# Mutating a minibinder against a GST N-terminal domain-containing protein

The target was a GST N-terminal domain-containing protein.

Target sequence: MSDTTSRPIVYFKNNCPFCLKVKLFLLEAGMMDDVEIREFEPGSKQEKEIRAELDTRLEKVSFPSAQLEPGRYIAESDDIIAFLAARSGREPASMPVLNNYVEGALKPMLKLWKENLELKAAAA

Starting binder sequence: GSELSEDELKAIQALEVLARLKAKKKRGIKFSRRQVRKAFEDRFKSKGLELSDDEFQMLYYLFNEN

The predicted pose of the binder on its target:
């Protein structure tokens, strides 16, 4: 049997809205036990350890990121969700809690952030 | 207005690159994540600015927004 015993590993930075998107997918999909989660507080010793591991594997370390299988690493929350969804048969588009977060909190926050950039540029 | 804060200069550069990339995307040009990051990083570096991972991630999300 070529079935691996290792689970995908997901690396989270606490207080990161894109990390929260992946967490909400995992929770709503019932996949919390299907992955190993390595999460850190910004500034902690654990952050240093996780960055050291990822620095040899990713061109540029960012969060969330994931080890999909030994030696295969990706970053970008939507790519991680797409990989996990494909393996589980879950449809992210049909997940009301995840979609409510994305449409009701994440996208509005990004829109306000972009408007803040526009105001700063106009003030120059 | 001849004295720009770091935040104001960053905002101008970020918006200019974002607009340029989105216009090309609308014309059907495809960019990898690496190519998008390089476009922002090169522009920021040319102006003596740093691009944080969080800033890039937000800009990348805005770039991919329809």

All structures and binding effects described here were predicted by computer, and none was measured in a laboratory.

## The target's C-terminal helix

The first mutant changed L to Y at position 15 of the binder, and it came out far behind the starting design in the prediction. L15, in the binder's first helix, had rested against the target's L117 and E118. With tyrosine there, the binder could not be placed on the target with confidence, so there were no new contacts to inspect. The larger, rigid ring may not have fitted the space that leucine occupied. The starting design remained the baseline, the design on which the next mutant was built and against which it was judged.

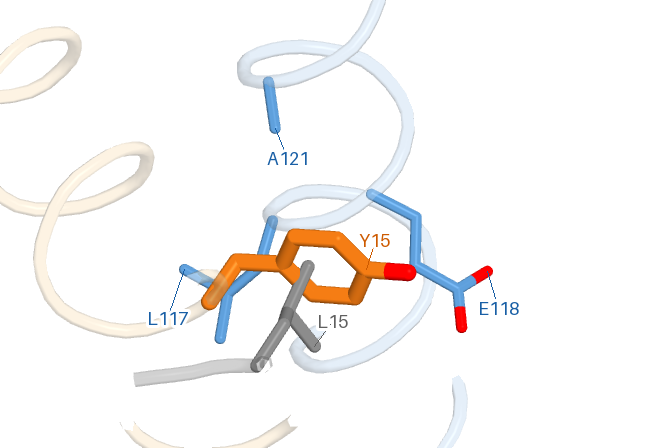
L to Y at binder position 15, with the old side chain in gray, the new one in orange, and target residues L117, E118 and A121 in blue. Throughout, dashed lines are the polar contacts of just the one model drawn; the description keeps to bonds found in a majority of the models.

Changing M to F at position 58, in the third helix, put the mutant far behind the baseline. The binder's M58 had lain against the target's L110 and W113, and the mutant had no reliable predicted placement. Both side chains are hydrophobic, but methionine can bend around its neighbours in a way that a phenyl ring cannot, so shape probably mattered here.

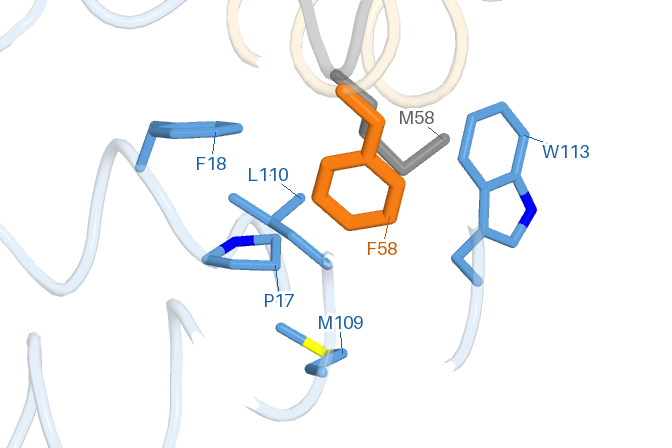
M to F at binder position 58, shown with target residues including F18, L110 and W113.

## The basic patch at target K13 and R51

With D to E at position 53, also in the third helix, the mutant came out ahead. D53 had formed a salt bridge, a close pairing of opposite charges, with the target's R51. E53 kept that pairing and also reached the target's K13. Glutamate carries the same charge as aspartate on a side chain one carbon longer, and the extra reach plausibly suited this positive patch. E53 became part of the baseline.

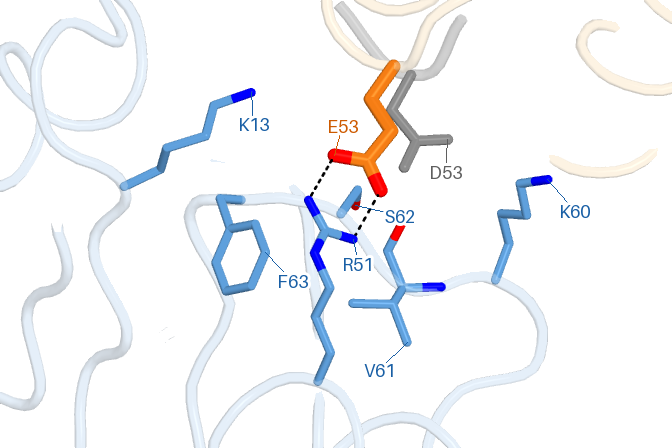
D to E at binder position 53, shown with target residues including K13, R51 and S62.

## The target's C-terminal helix and the loops at K60 and E76

The next mutant combined L to M at position 15 with E to T at position 41, and it fell behind. M15 kept leucine's contacts with the target's L117 and E118 and added K114. In the second helix, T41 gave up the salt bridge that E41 had made with the target's K60. Elsewhere, the binder's E8 left the target's A124, and its E53 touched the target's S62 but lost K13. The lost charge pairs could explain the result, although the effects of the two mutations could not be separated. Neither was kept.

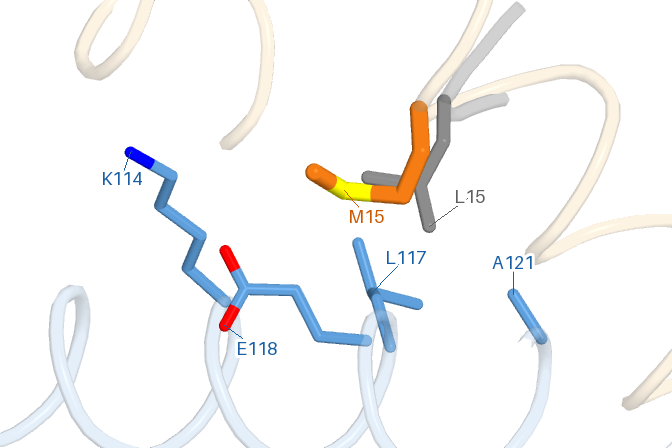
L to M at binder position 15, shown with target residues K114, L117, E118 and A121.

R to M at position 33, together with M to P at position 58, left the mutant far behind. The binder's R33, in the second helix, had paired with the target's E76, whereas uncharged M33 merely lay against it. P58 still met the target's W113 but no longer reached L110. The first helix changed partners too, with A11 losing the target's K120 and A121. Proline lacks the backbone amide hydrogen that a helix relies on, so it may have distorted the third helix, though the lost salt bridge could also have contributed.

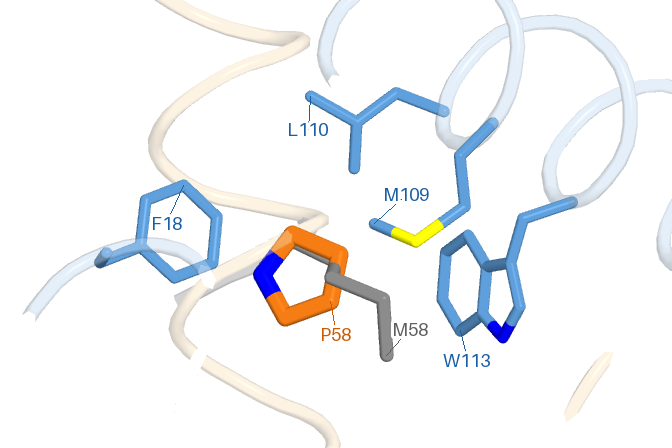
M to P at binder position 58, shown with target residues F18, M109, L110 and W113.

A mutant carrying E to I at position 8 and A to Y at position 11 trailed the baseline by a wide margin. In the binder's first helix, E8 had touched the target's A124, and A11 had nestled among the target's L117, K120 and A121. No trustworthy complex was predicted for the mutant. An alanine so closely surrounded probably left little room for tyrosine, but that mutation was never tested alone.

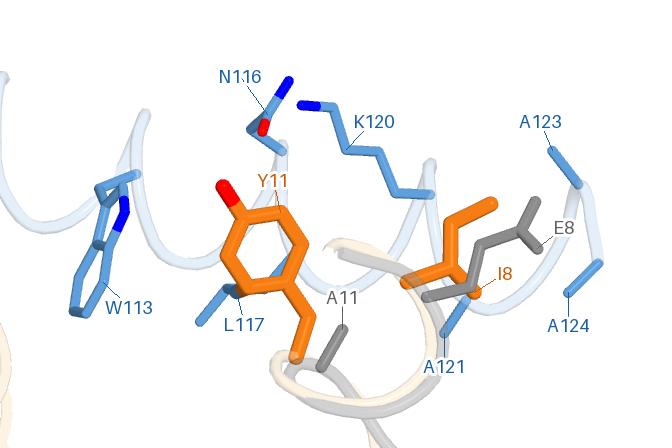
A to Y at binder position 11 and E to I at position 8, shown with target residues including L117, K120, A121 and A124.

## Outside the contact surface

K to M at position 24 and I to V at position 29 together came out ahead in the prediction. Position 24 lay in the binder's first helix and position 29 in the following loop, and neither made lasting contact with the target before or after. The binder's E53 even lost its salt bridge to the target's K13, so the contacts did not explain the gain. Both mutations were carried forward.

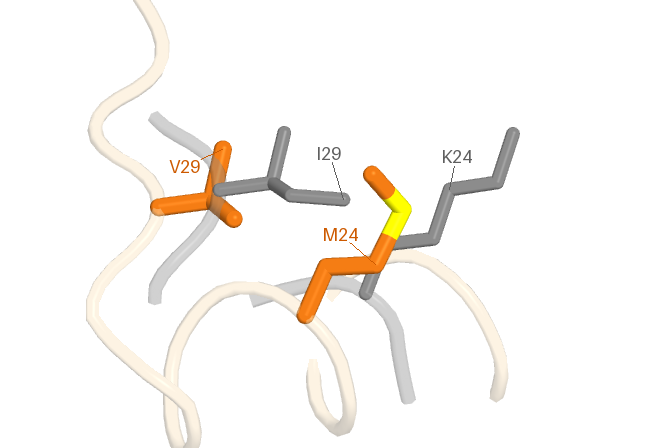
K to M at binder position 24 and I to V at position 29, with no target residue near enough to be drawn.

## Around target W113 and K120

Changing L to V at position 59, in the third helix, sent the mutant far behind the new baseline. Both side chains touched the target's W113. Elsewhere, the target's K120 met the binder's E8 in place of A11, and the binder's E53 regained the target's K13. Valine is shorter than leucine and branches next to the backbone, which makes it less comfortable in a helix. It may have covered the tryptophan less well or unsettled the helix while still keeping the same partner.

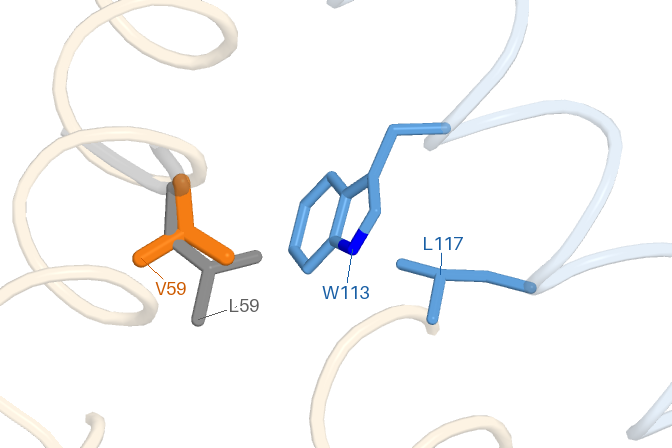
L to V at binder position 59, shown with target residues W113 and L117.

The mutant with D to E at position 7 and K to R at position 10 moved ahead. Both mutations preserved charge in the first helix. E7, like D7, lay against the target's K120 and formed a salt bridge with it, while neither residue at position 10 held a steady contact. Glutamate generally favors a helix more than aspartate does, which may have helped, but the unchanged contacts offered no explanation. E7 and R10 both joined the baseline.

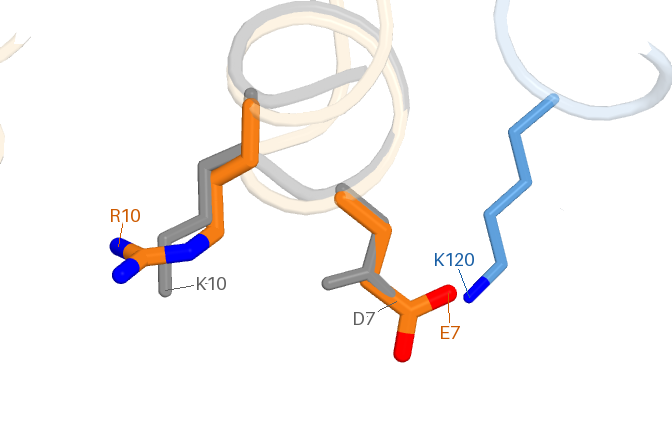
D to E at binder position 7 and K to R at position 10, shown with target residue K120.

## The binder's third helix and its surroundings

Pairing Q to I at position 57 with M to V at position 58 put the mutant far behind. The binder's Q57 had leaned on the target's F18 and made a hydrogen bond to the backbone of the target's F63, while M58 had covered the target's L110 and W113. The prediction did not settle on a credible complex for the mutant. Isoleucine's side chain cannot form that hydrogen bond and valine lacks methionine's reach, so either mutation could have been costly.

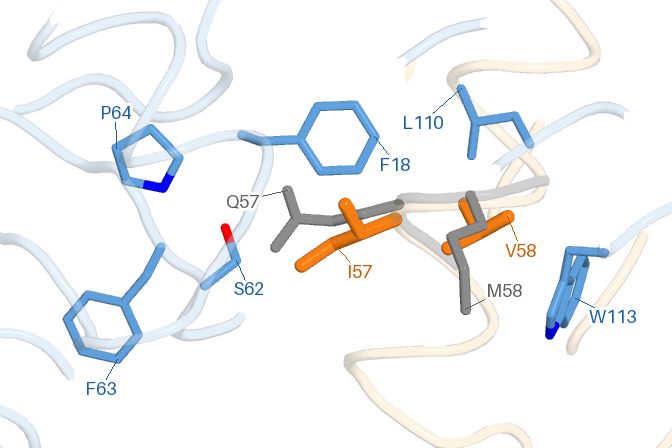
M to V at binder position 58 and Q to I at position 57, shown with target residues including F18, F63, L110 and W113.

E to R at position 55 and Y to E at position 60 gave a mutant that came out far behind. E55 had only grazed the target's W113, and R55 made fuller contact with it. Y60 had rested on the target's E76, whereas E60 placed a negative charge near that acidic residue. The binder's E53 also lost its salt bridge to the target's R51. Repulsion and the lost bridge were both plausible costs in this mutant, but neither mutation could be blamed individually.

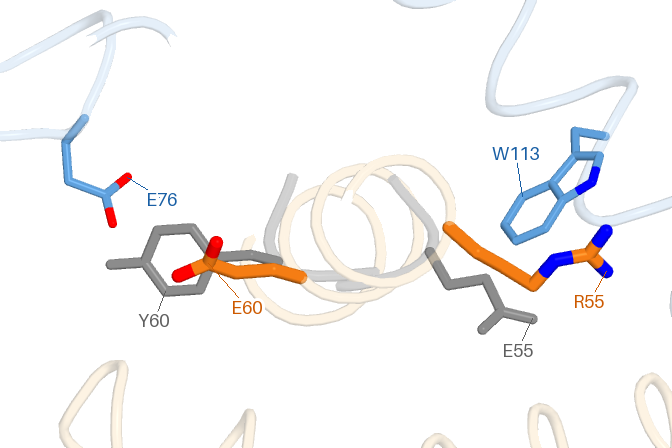
Y to E at binder position 60 and E to R at position 55, shown with target residues E76 and W113.

With E to R at position 8 and E to F at position 55, the prediction placed the mutant far behind. F55 spread over the target's W113 and L117, but R8 lost the contact with the target's A124 and only brushed K120 and A123. The binder's L4 also left A124, its E7 no longer lay against K120, and its E53 lost the bridge to the target's R51. As with R55, a fuller contact at position 55 came with losses elsewhere, which may have outweighed it.

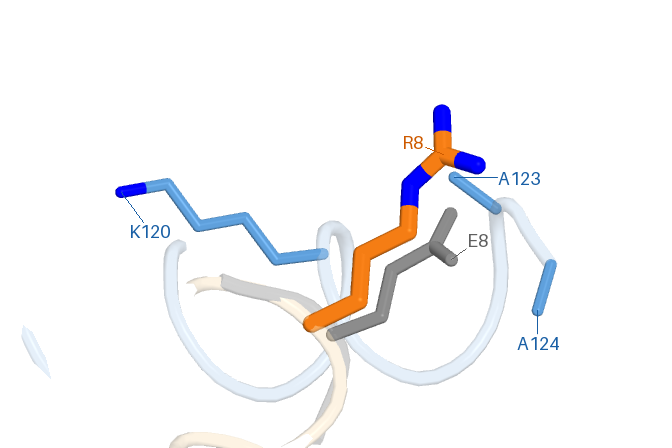
E to R at binder position 8, shown with target residues K120, A123 and A124.

Another mutant changed E to Y at position 53 and Q to I at position 57, and it lagged far behind. E53 had paired with the target's R51 and, in some predicted structures, K13. Y53 touched the target's S62 instead. I57 stayed against the target's F18 but lost the hydrogen bond to the F63 backbone. A new salt bridge between the binder's R37 and the target's E59 apparently did not make up for these lost polar interactions.

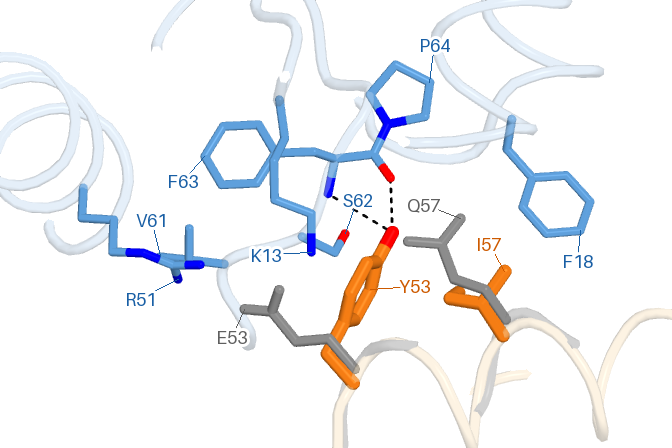
E to Y at binder position 53 and Q to I at position 57, shown with target residues including K13, F18, R51, S62 and F63.

L to Y at position 18, combined with E to A at position 53, came out far behind as well. In the first helix, Y18 settled against the target's K114, which L18 had scarcely reached. The binder's L15 also gained K114, and its E65 met the target's K107 and formed a salt bridge with K111. A53, however, touched only the target's S62 and could not pair with K13 or R51. Together with the previous mutant, this suggested that the negative charge at position 53 mattered, although it was never removed on its own.

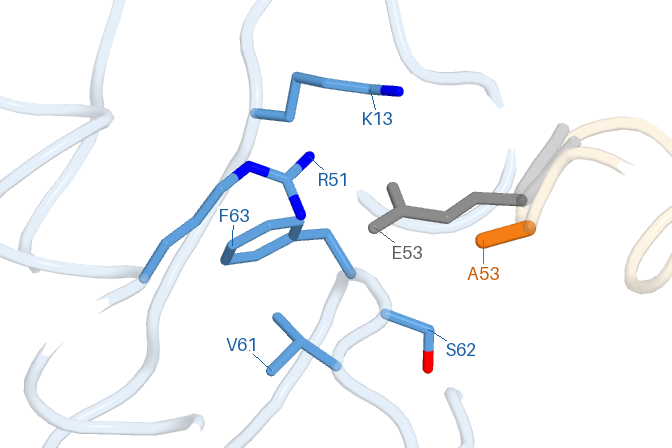
E to A at binder position 53, shown with target residues including K13, R51 and S62.

Changing M to I at position 58 and Y to T at position 61 dropped the mutant far behind. The binder's Y61 had stretched across the target's F18, L106, K107 and L110, next to where M58 met the target's L110 and W113. The mutant's position on the target was too uncertain to interpret. Both new side chains are shorter and branch near the backbone, so they may have left this largely hydrophobic surface poorly covered or weakened the helix.

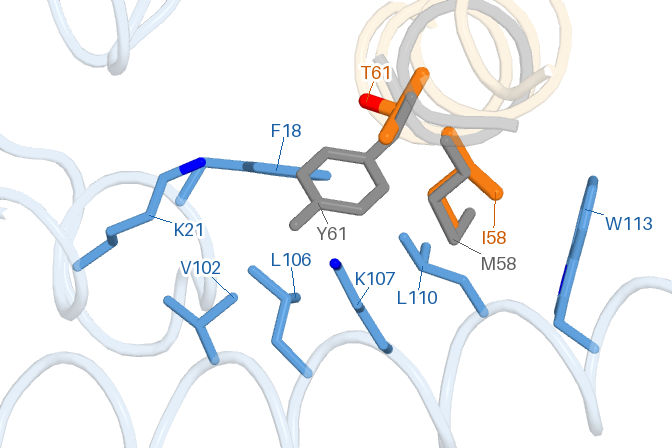
Y to T at binder position 61 and M to I at position 58, shown with target residues including F18, L106, K107, L110 and W113.

## The edges at target A124 and E76

L to P at position 4 and Y to E at position 60 brought the mutant out ahead, and both were kept. P4 sat in the binder's opening loop, where proline is easier to accommodate than within a helix, and it retained the contact with the target's A124. Nearby, the binder's E8 gained contacts with the target's K120 and A123. E60 gave up tyrosine's contact with the target's E76 and had no steady partner. Its close approach to E76, seen earlier alongside R55, was absent, so the effect of E60 seemed to depend on context. A better seated first helix might explain the gain, but neither mutation was isolated.

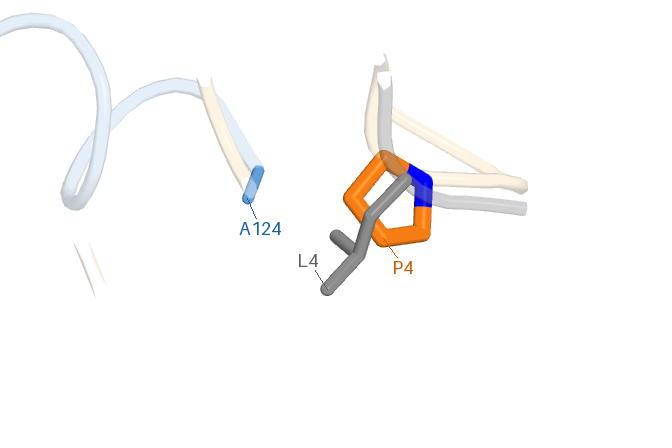
L to P at binder position 4, shown with target residue A124.

## The whole interface

That mutant was the best design overall. It came out far ahead of the starting design in the prediction, with a confidently modelled interface. It carried L to P at position 4, D to E at position 7, K to R at position 10, K to M at position 24, I to V at position 29, D to E at position 53 and Y to E at position 60.

Final binder sequence: GSEPSEEELRAIQALEVLARLKAMKKRGVKFSRRQVRKAFEDRFKSKGLELSEDEFQMLEYLFNEN

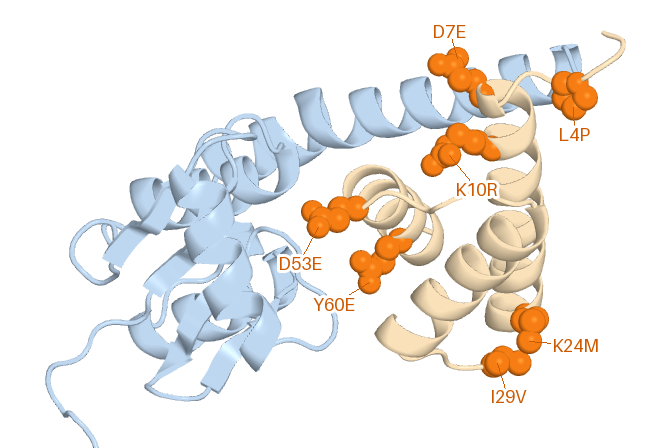
The whole final complex, with the target in pale blue, the binder in pale orange, and side chains that differ from the start as orange spheres.

The predictions favored a third helix that covered the target's F18, L110 and W113 with the binder's M58, L59, Y61 and L62. The evidence was most direct for flexible methionine at position 58 and leucine at position 59, where single mutations fell far behind. Y61 was changed only in a pair, and L62 was never varied. Beside this patch, the favored designs kept glutamine at position 57 for its hydrogen bond to the target's F63 backbone, and acidic residues at positions 53 and 54 facing the target's R51 and K13, with glutamate preferred at 53.

Along the target's C-terminal helix, the favored binder had a small alanine at position 11, leucine at 15, glutamate at 8, and an acidic residue at 7 paired with the target's K120. Its second helix offered charged side chains to the target's loops, with R33 against E76, R34 paired with E59, and E41 paired with K60.

The predictions disfavored designs with aromatic rings at binder positions 11, 15 or 58, with proline at 58, with valine, isoleucine or threonine where they were tried in the third helix, or without the charge at 53. Much of that evidence came from paired mutations. New contacts alone did not put a mutant ahead, and the mutations that were carried forward either conserved charge at an existing contact or lay at the edge of the interface or outside it.